# Design review of an antibody Fv against an Enterobacterales DNA-binding protein

The target was a DNA-binding protein from Enterobacterales.

Target sequence: MISRKSDWHPADIIAALRKRGTTLAAISRQAGLSSSTLANALSRPWPKGEKIIADFLGVAPSEIWPSRYFHPETGELLERKIRDKTNN

Starting Fv, with each chain numbered sequentially: VH: QVQLVQSGAEVKKPGASVKVSCKAFGYTFDSNQIHWVRQAPGQGLEWVGWIYPLIAYTNYAQKFQGRVTMTRDTSISTAYMELSRLRSDDTAVYYCARNLYGRLAMAIWGQGTMVTVSS VL: DIQMTQSPSSVSASVGDRVTIACRASESITKRLNWYQQRPGKAPQLLIYAASSLQSGVPSRFSGSGSGTDFTLTINSLQPEDFATYYCQQSYEPPFTFGGGTKLEIK

Predicted structure:
């Protein structure tokens, strides 16, 4: 029932940001983080970093990382807790 | 309820500048991009640029590069567009608009600000 | 820049008619295409995003289709409130360009 699509490849994420005139490093620095910090969302779950990237790409984070947002057996949309809920 | 409210109409002479404000209500202001779109009288819609208020990231259409500046003040949930060296063909209604969550689609629009440039 | 070409520029139709409006992109934009309705003197309103997804509150008589370069907005069984100008817009890459608009007039 729910999508069985794989997560976007990191290279596709990077390329899509380049088409919008930016990079992960540039966004990361503008967010007040080190230039490499936002890239951590590519390798591991981090709801806030995922939201920032998704907002620039114009898609929901669950479209970029289905494995992080959908239950693997039921396809149910998972509630993502930002370490404590009040972010964003 | 989510709402964008813009500053009032402006009349300017060629060569002047105008700064239009767009105040957000009913949502976390810095959570999504604000676009600016203009519409000359009797004409279609033209994308001017956008700002992501969280980090002050901007991108402008090439024809406005060097004349437009988009800024924001997060403490009062307000975005601004300033257009300089005005000329008569800048006469238009200027709209601000916010994306739908998770999409680059302008779901919430301000009421528009008429800017008239005449000698 | 990606050019968006809308056709027709205007159409006359009656209440109850079915109308289709075409939008063509100068290069592939995948499904990153939005449709807006603008009534006279009003700000535009989002109808459809991602080529075919209906915005909340938009009547089901509106539908969108297409992918790549060719897109269509269809209005089934026109209502009096549907007489307005319709714009397509690509959301693939900046600048996020609009089509020239289609004015739908009552016949």
């Amino acid at each position: 029932m729910i999508s069985r699509k794989s997560d976007w490849h990191p290279a596709d994420i990077i390329a899509a940001l380049r088409k919008r005139g930016t990079t992960l490093a540039a966004i990361s620095r503008q967010a007040g983080l080190s230039s490499s910090t936002l890239a951590n969302a590519l390798s591991r779950p981090w709801p806030k970093g995922e939201k920032i990237i998704a907002d620039f790409l114009g898609v929901a984070p669950s479209e970029i990382w289905p494995s992080r947002y959908f239950h693997p057996e039921t396809g149910e949309l998972l509630e993502r807790k930002i370490r404590d809920k009040t972010n964003n | 309820q989510v709402q964008l409210v813009q500053s009032g109409a402006e009349v300017k002479k060629p060569g002047a500048s105008v700064k239009v404000s767009c105040k957000a209500f009913g949502y976390t202001f810095d959570s999504n991009q604000i676009h600016w779109v203009r519409q000359a009288p009797g004409q279609g819609l033209e994308w001017v640029g956008w700002i992501y208020p969280l980090i002050a990231y901007t991108n402008y259409a090439q024809k406005f590069q060097g004349r437009v500046t988009m800024t924001r003040d997060t403490s009062i949930s307000t975005a601004y567009m300033e257009l300089s060296r005005l000329r008569s063909d800048d006469t238009a209604v200027y709209y601000c608009a916010r994306n739908l969550y998770g999409r680059l689609a302008m779901a919430i629009w301000g009421q528009g600000t008429m800017v008239t440039v005449s000698s | 820049d990606i050019q968006m070409t809308q056709s027709p520029s205007s159409v006359s139709a009656s209440v109850g008619d079915r109308v289709t409006i075409a939008c063509r992109a100068s290069e592939s934009i995948t499904k990153r295409l939005n449709w807006y309705q603008q009534r006279p003197g009003k700000a535009p309103q989002l109808l459809i995003y991602a080529a075919s997804s209906l915005q909340s509150g938009v009547p089901s008589r509106f539908s969108g289709s297409g992918s790549g370069t060719d897109f269509t907005l269809t209005i089934n069984s026109l209502q009096p409130e549907d007489f307005a100008t319709y714009y397509c817009q690509q959301s693939y890459e900046p600048p996020f360009t609009f089509g020239g608009g289609t004015k739908l007039e009552i016949k």

All structures and effects on binding here are a prediction model's estimates, and none was measured.

## The CDR loops of VH and VL

The first variant combined VH Ile55 to Gln, VH Gly102 to Phe and VL Tyr92 to Ser, in CDR-H2, CDR-H3 and CDR-L3 respectively. The starting Fv, which served as the working design, could not be placed reliably on the target, so the old residues had no identifiable partners. Per the model, these mutations probably lowered affinity, and they were dropped. The variant's placement was also uncertain, leaving no contacts to explain the result.

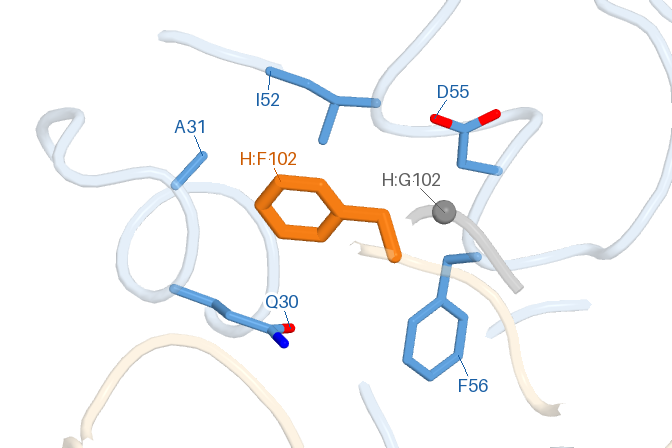
VH Gly102 to Phe near target Gln30, Ile52, Asp55 and Phe56, with the old binder laid onto the new pose, the old residue gray, the new one orange and target residues blue. Throughout, dashed lines are the polar contacts of just the one model drawn; the description keeps to bonds found in a majority of the models.

The next variant carried VH Tyr57 to Phe in CDR-H2, with VL Tyr92 to Phe and VL Phe96 to Leu in CDR-L3, again with no known contacts beforehand. With these mutations, the modelled complex seemed more loosely bound, and the working design was kept. Removing two hydroxyls and an aromatic ring produced no dependable binding mode, and the three effects could not be separated.

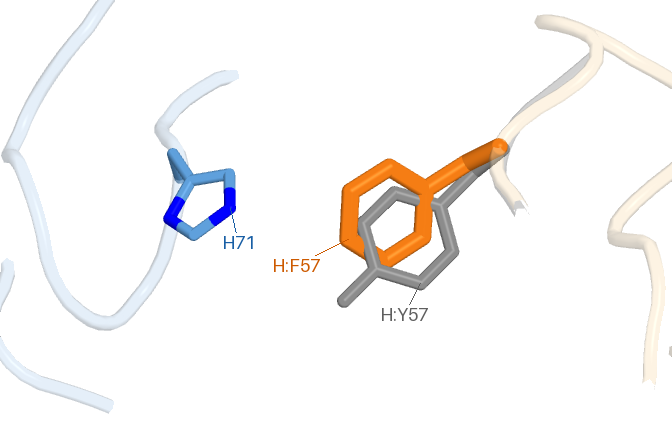
VH Tyr57 to Phe near target His71, with the old binder laid onto the new pose.

VL Arg32 to Glu reversed the charge of a CDR-L1 residue whose partners were undefined. Benchmarked against the working design, this variant ranked lower for predicted binding and was set aside. The loss belonged to this one mutation, but the complex was too uncertain to show whether losing the arginine or adding the acid was responsible.

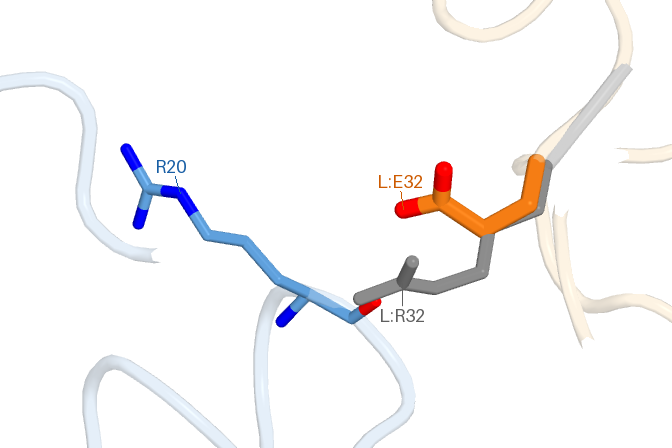
VL Arg32 to Glu near target Arg20, with the old binder superimposed on the new pose.

VH Tyr101 to Ile, in CDR-H3, was then paired with VL Arg32 to Ser. Neither old side chain had an assignable contact. The model suggested that the pair probably reduced affinity, so neither was retained. Trading a ring for a branched aliphatic group, and a long cation for a small hydroxyl, left the docking unresolved and the cause unclear.

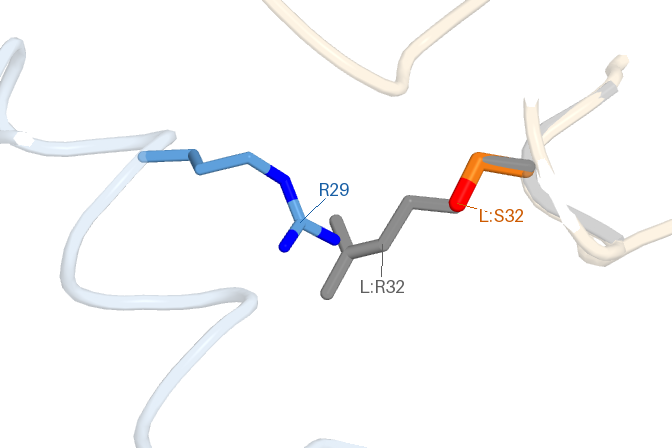
VL Arg32 to Ser near target Arg29, with the old binder laid onto the new pose.

Another variant took VH Arg103 to Pro and VH Leu104 to Ile in CDR-H3, along with VL Arg32 to Gly, all at positions without established partners. The predicted complex seemed less tightly bound, and the working design stood. Proline restricts a backbone while glycine frees it, so both loops may have changed shape, but there was no trustworthy interface to check this against.

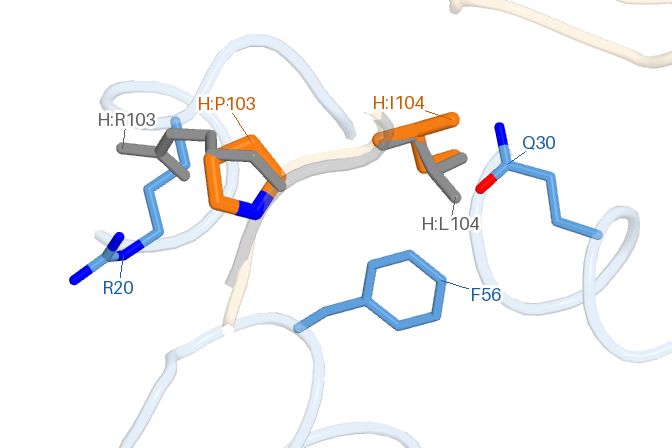
VH Leu104 to Ile and VH Arg103 to Pro near target Arg20, Gln30 and Phe56, with the old binder superimposed on the new pose.

VH Tyr57 to Asn, VH Leu104 to Pro and VL Phe96 to Ile reduced three bulky side chains whose contacts were likewise unknown. Set against the working design, the variant ranked lower for computed binding and was discarded. It offered less nonpolar surface for burial, which may have mattered, although its position on the target remained doubtful.

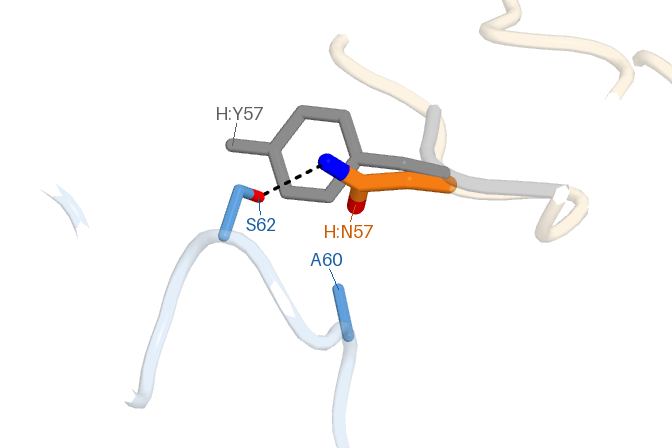
VH Tyr57 to Asn near target Ala60 and Ser62, with the old binder laid onto the new pose.

## CDR-H1, with CDR-H2 and CDR-L3

VH Ser31 to Trp and VH Gln33 to Arg, both in CDR-H1, came together with VH Tyr57 to Asn. What the original residues touched could not be determined. According to the model, the combination probably lowered affinity, and it was not carried forward. No reliable arrangement emerged to indicate whether the added bulk, the added charge or the lost tyrosine was the cause.

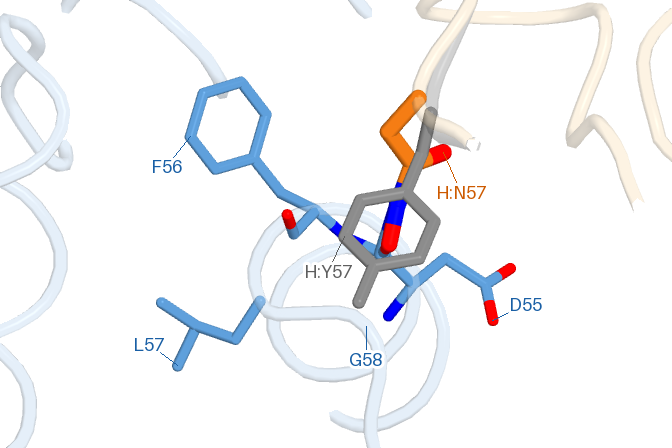
VH Tyr57 to Asn near target Asp55, Phe56, Leu57 and Gly58, with the old binder superimposed on the new pose.

VH Gln33 to Phe, made alone, replaced a polar amide of unknown contacts with an aromatic ring. With this mutation, the modelled complex seemed far more tightly bound, and the variant became the working design. The Fv now had a well-defined position, with VH Phe33 resting against Asp55 and Phe56 on a target helix. A rigid, nonpolar ring probably covered this surface better than a flexible glutamine could, giving the other loops an anchor to settle around.

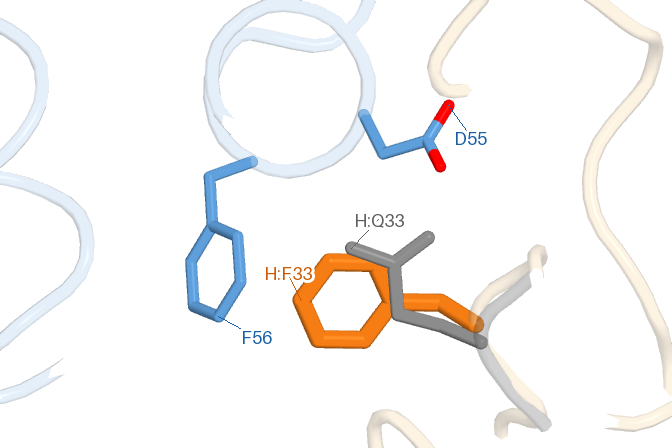
VH Gln33 to Phe beside target Asp55 and Phe56.

The next variant combined VH Tyr57 to Phe with VL Ser91 to Asp and VL Glu93 to Ile in CDR-L3. VH Tyr57 had hydrogen bonded to the backbone of target Arg20 and leaned on target Phe56. The backbone of VL Ser91 had also bonded to target Arg20, while VL Glu93 only grazed target Lys19 and Arg20. Benchmarked against the working design, the variant ranked far higher for predicted binding, and all three mutations were kept.

VH Phe57 now lay against target Thr22 and Phe56, VL Ile93 lay against target Lys19, and VL Asp91 had no lasting contact. Elsewhere, the VH Ile55 backbone gained a hydrogen bond to target Gln30, and VH Leu104 met target Gly58. Backbone hydrogen bonds from VH Ser31 to target Lys51 and from VH Gly102 to target Ala60 were lost. Better nonpolar packing plausibly outweighed the lost bonds, though this variant alone could not apportion the credit.

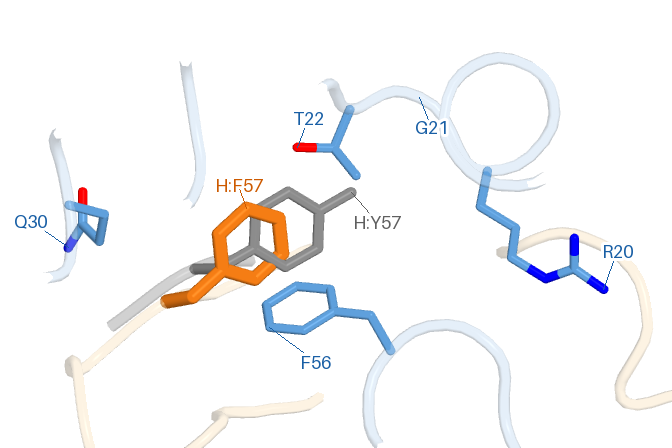
VH Tyr57 to Phe among target Arg20, Gly21, Thr22, Gln30 and Phe56.

VH Asn32 to Tyr enlarged a CDR-H1 residue that had only brushed target Asp55. Per the model, it probably did not alter affinity, and the asparagine stayed. The tyrosine found no steady partner, although the VH Ser31 backbone regained its bond to target Lys51 and VH Tyr101 met target Ala60. Unlike its neighbour at VH position 33, this ring apparently was not placed to cover target surface.

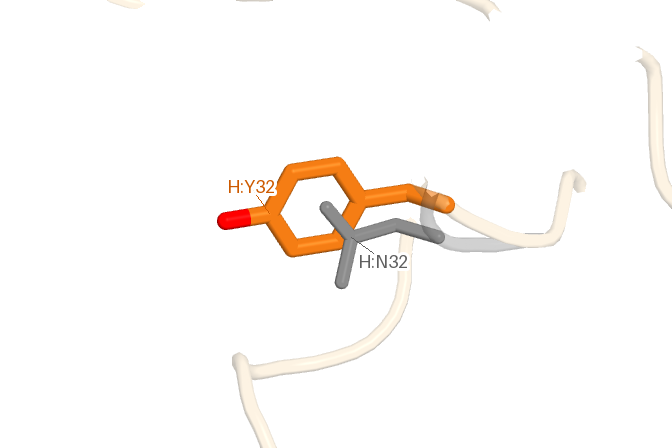
VH Asn32 to Tyr, with no target residue close enough to be drawn.

VL Ile93 to Glu restored the starting residue where isoleucine had packed against target Lys19. With this mutation, the predicted complex seemed more loosely bound, so isoleucine was retained. The glutamate hardly reached the lysine, and VH Phe33 lost its contact with target Asp55. An acid might look like the natural partner for lysine, but no salt bridge appeared. Lysine also has a long hydrocarbon stem, and covering it was probably worth more than offering an opposite charge.

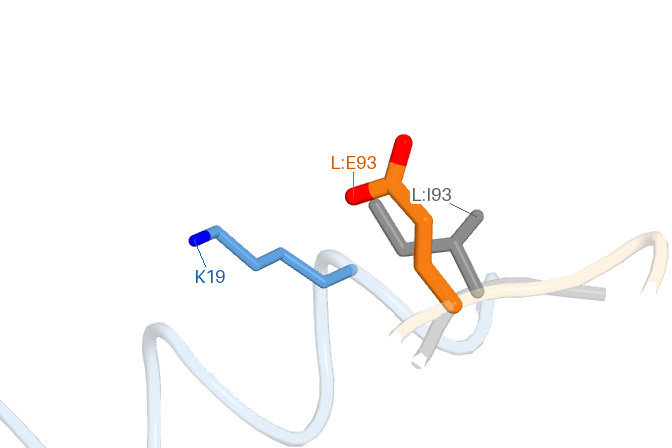
VL Ile93 to Glu beside target Lys19.

## VH position 57 and the surrounding loops

VH Phe57 to His put a smaller, polar ring where phenylalanine had touched target Thr22 and Phe56. Compared with the working design, the variant ranked about equally for predicted binding and was not adopted. Histidine kept the contact with target Phe56 and exchanged Thr22 for packing and a hydrogen bond with target Gln30. Meanwhile, the VH Ile55 backbone lost its own bond to that glutamine, so the gains and losses may simply have cancelled.

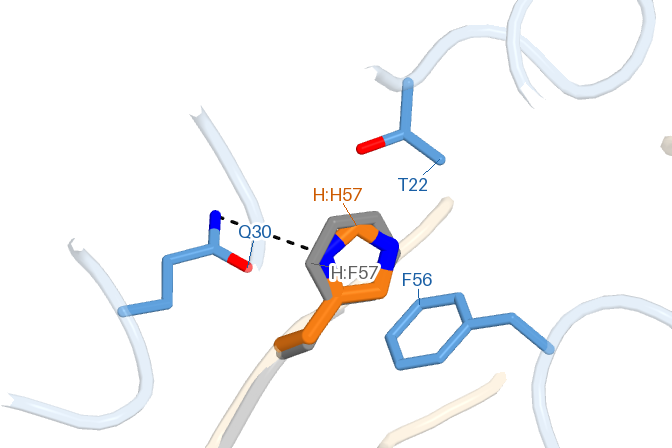
VH Phe57 to His among target Thr22, Gln30 and Phe56.

VH Phe57 to Tyr was then combined with VH Leu104 to Ile and VL Arg32 to Gly. VH Phe57 had contacted target Thr22 and Phe56, and VH Leu104 had rested on target Gly58. VL Arg32 had hydrogen bonded to the backbone of target Leu57, despite lying near the like charge of target Arg20. The model indicated that these mutations probably lowered affinity greatly, and they were rejected.

The Fv shifted on the target. VH Tyr57 packed against target Gln30 and Phe56, VH Ile104 still met target Gly58, and VL Gly32 had no steady contact. The VL Asp91 backbone gained a bond to target Arg20 as the VL Tyr92 backbone lost one. Also gone were the VL Ile93 contact with target Lys19 and a salt bridge from VH Arg103 to target Glu63. Removing the arginine may have unseated VL, but the two VH mutations could also have contributed.

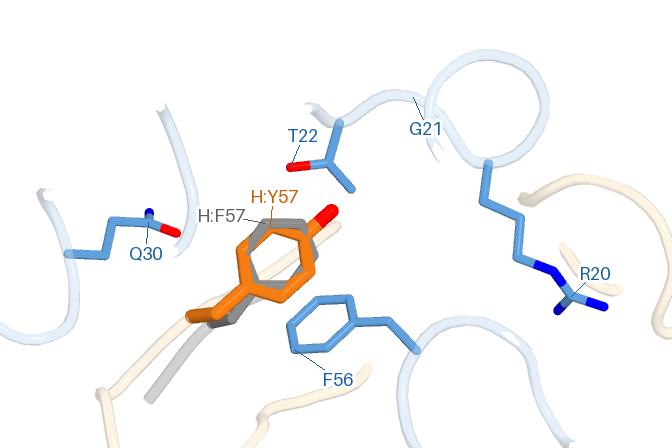
VH Phe57 to Tyr among target Arg20, Gly21, Thr22, Gln30 and Phe56.

Within CDR-H2, one variant joined VH Tyr52 to Phe, VH Ile55 to Leu and VH Phe57 to Leu. VH Tyr52 had hydrogen bonded to target Asp55 and packed against both it and target Phe56. VH Ile55 had contacted target Gln30, Ala31 and Phe56, with a backbone bond to the glutamine, and VH Phe57 had touched target Thr22 and Phe56. With these mutations, the modelled complex seemed far more loosely bound, and the working design was unchanged.

The Fv could no longer be placed with confidence. Each substitution was conservative, but removing a bonding hydroxyl while reshaping two nearby side chains probably disturbed too much of the fit around target Phe56.

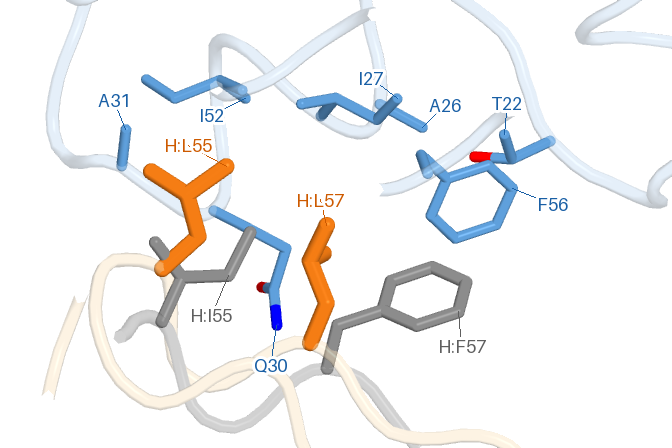
VH Ile55 to Leu and VH Phe57 to Leu near target Thr22, Ile27, Gln30, Ala31, Ile52 and Phe56.

VH Phe57 to Leu was also paired with VL Pro94 to Val in CDR-L3. The phenylalanine had sat against target Thr22 and Phe56, and the proline against target Arg20. Benchmarked against the working design, this variant ranked higher for predicted binding and replaced it.

VH Leu57 packed against target Ile27, Gln30 and Phe56. VL Val94 kept the contact with target Arg20 and added a backbone-to-backbone hydrogen bond with target Lys19. VH Trp50 now met target Arg20, VH Asn59 bonded to the backbone of target Gly21, and VH Ile55 exchanged target Phe56 for Ile27. The salt bridge from VH Arg103 to target Glu63 was lost. Leucine may have fitted better between the helices, and valine has the backbone NH that proline lacks, but neither mutation was tested alone. Since leucine was tolerated here, the previous variant's loss more likely involved VH position 52 or 55.

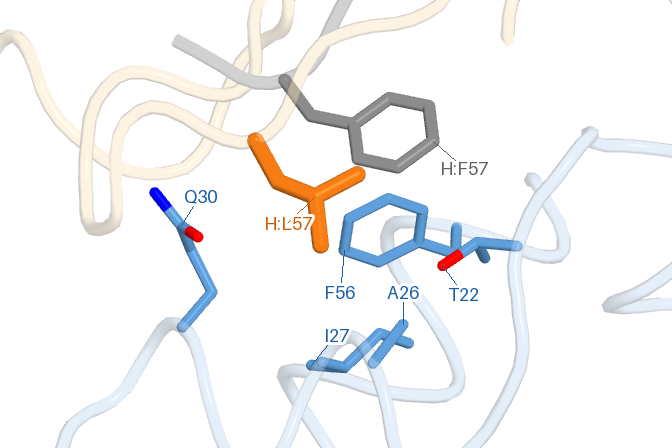
VH Phe57 to Leu among target Thr22, Ala26, Ile27, Gln30 and Phe56.

## The whole interface

That variant was the best overall, with a confidently modelled interface and far better predicted binding than the start. It carried VH Gln33 to Phe, VH Tyr57 to Leu, VL Ser91 to Asp, VL Glu93 to Ile and VL Pro94 to Val.

Final Fv: VH: QVQLVQSGAEVKKPGASVKVSCKAFGYTFDSNFIHWVRQAPGQGLEWVGWIYPLIALTNYAQKFQGRVTMTRDTSISTAYMELSRLRSDDTAVYYCARNLYGRLAMAIWGQGTMVTVSS VL: DIQMTQSPSSVSASVGDRVTIACRASESITKRLNWYQQRPGKAPQLLIYAASSLQSGVPSRFSGSGSGTDFTLTINSLQPEDFATYYCQQDYIVPFTFGGGTKLEIK

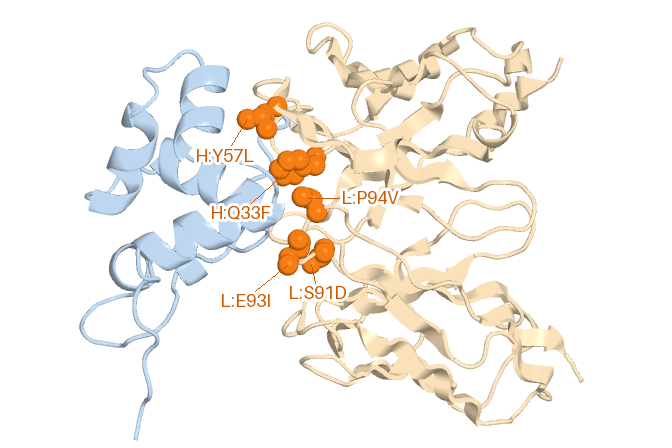
The whole final complex, with the target pale blue, the binder pale orange and the side chains that differ from the start as orange spheres.

The predictions favored nonpolar cover over the target's helical surface at Ile27, Gln30, Asp55 and Phe56. The clearest preference was for phenylalanine at VH position 33. Around it, the best design used VH Tyr52, hydrogen bonded to target Asp55, and aliphatic side chains at VH positions 55 and 57. Position 57 also accommodated phenylalanine or histidine, while a ring at VH position 32 added no evident benefit.

At target Lys19 and Arg20, the predictions favored packing and backbone hydrogen bonds, supplied by VL Tyr92, Ile93 and Val94 with help from VH Trp50. Isoleucine was preferred to glutamate at VL position 93, whereas VL Asp91 had no demonstrated value of its own. Along target Leu57 to Val59, the favored design kept hydrogen bonds to the target backbone from VL Arg32 and VH Gly102, with packing from VH Leu104.

The predictions argued against placing an acid at VL position 93 merely because a lysine was near, and against changing VH Tyr52 and Ile55 together. They also favored keeping VL Arg32 despite the neighbouring positive charge, since every variant that replaced it was predicted to bind less well.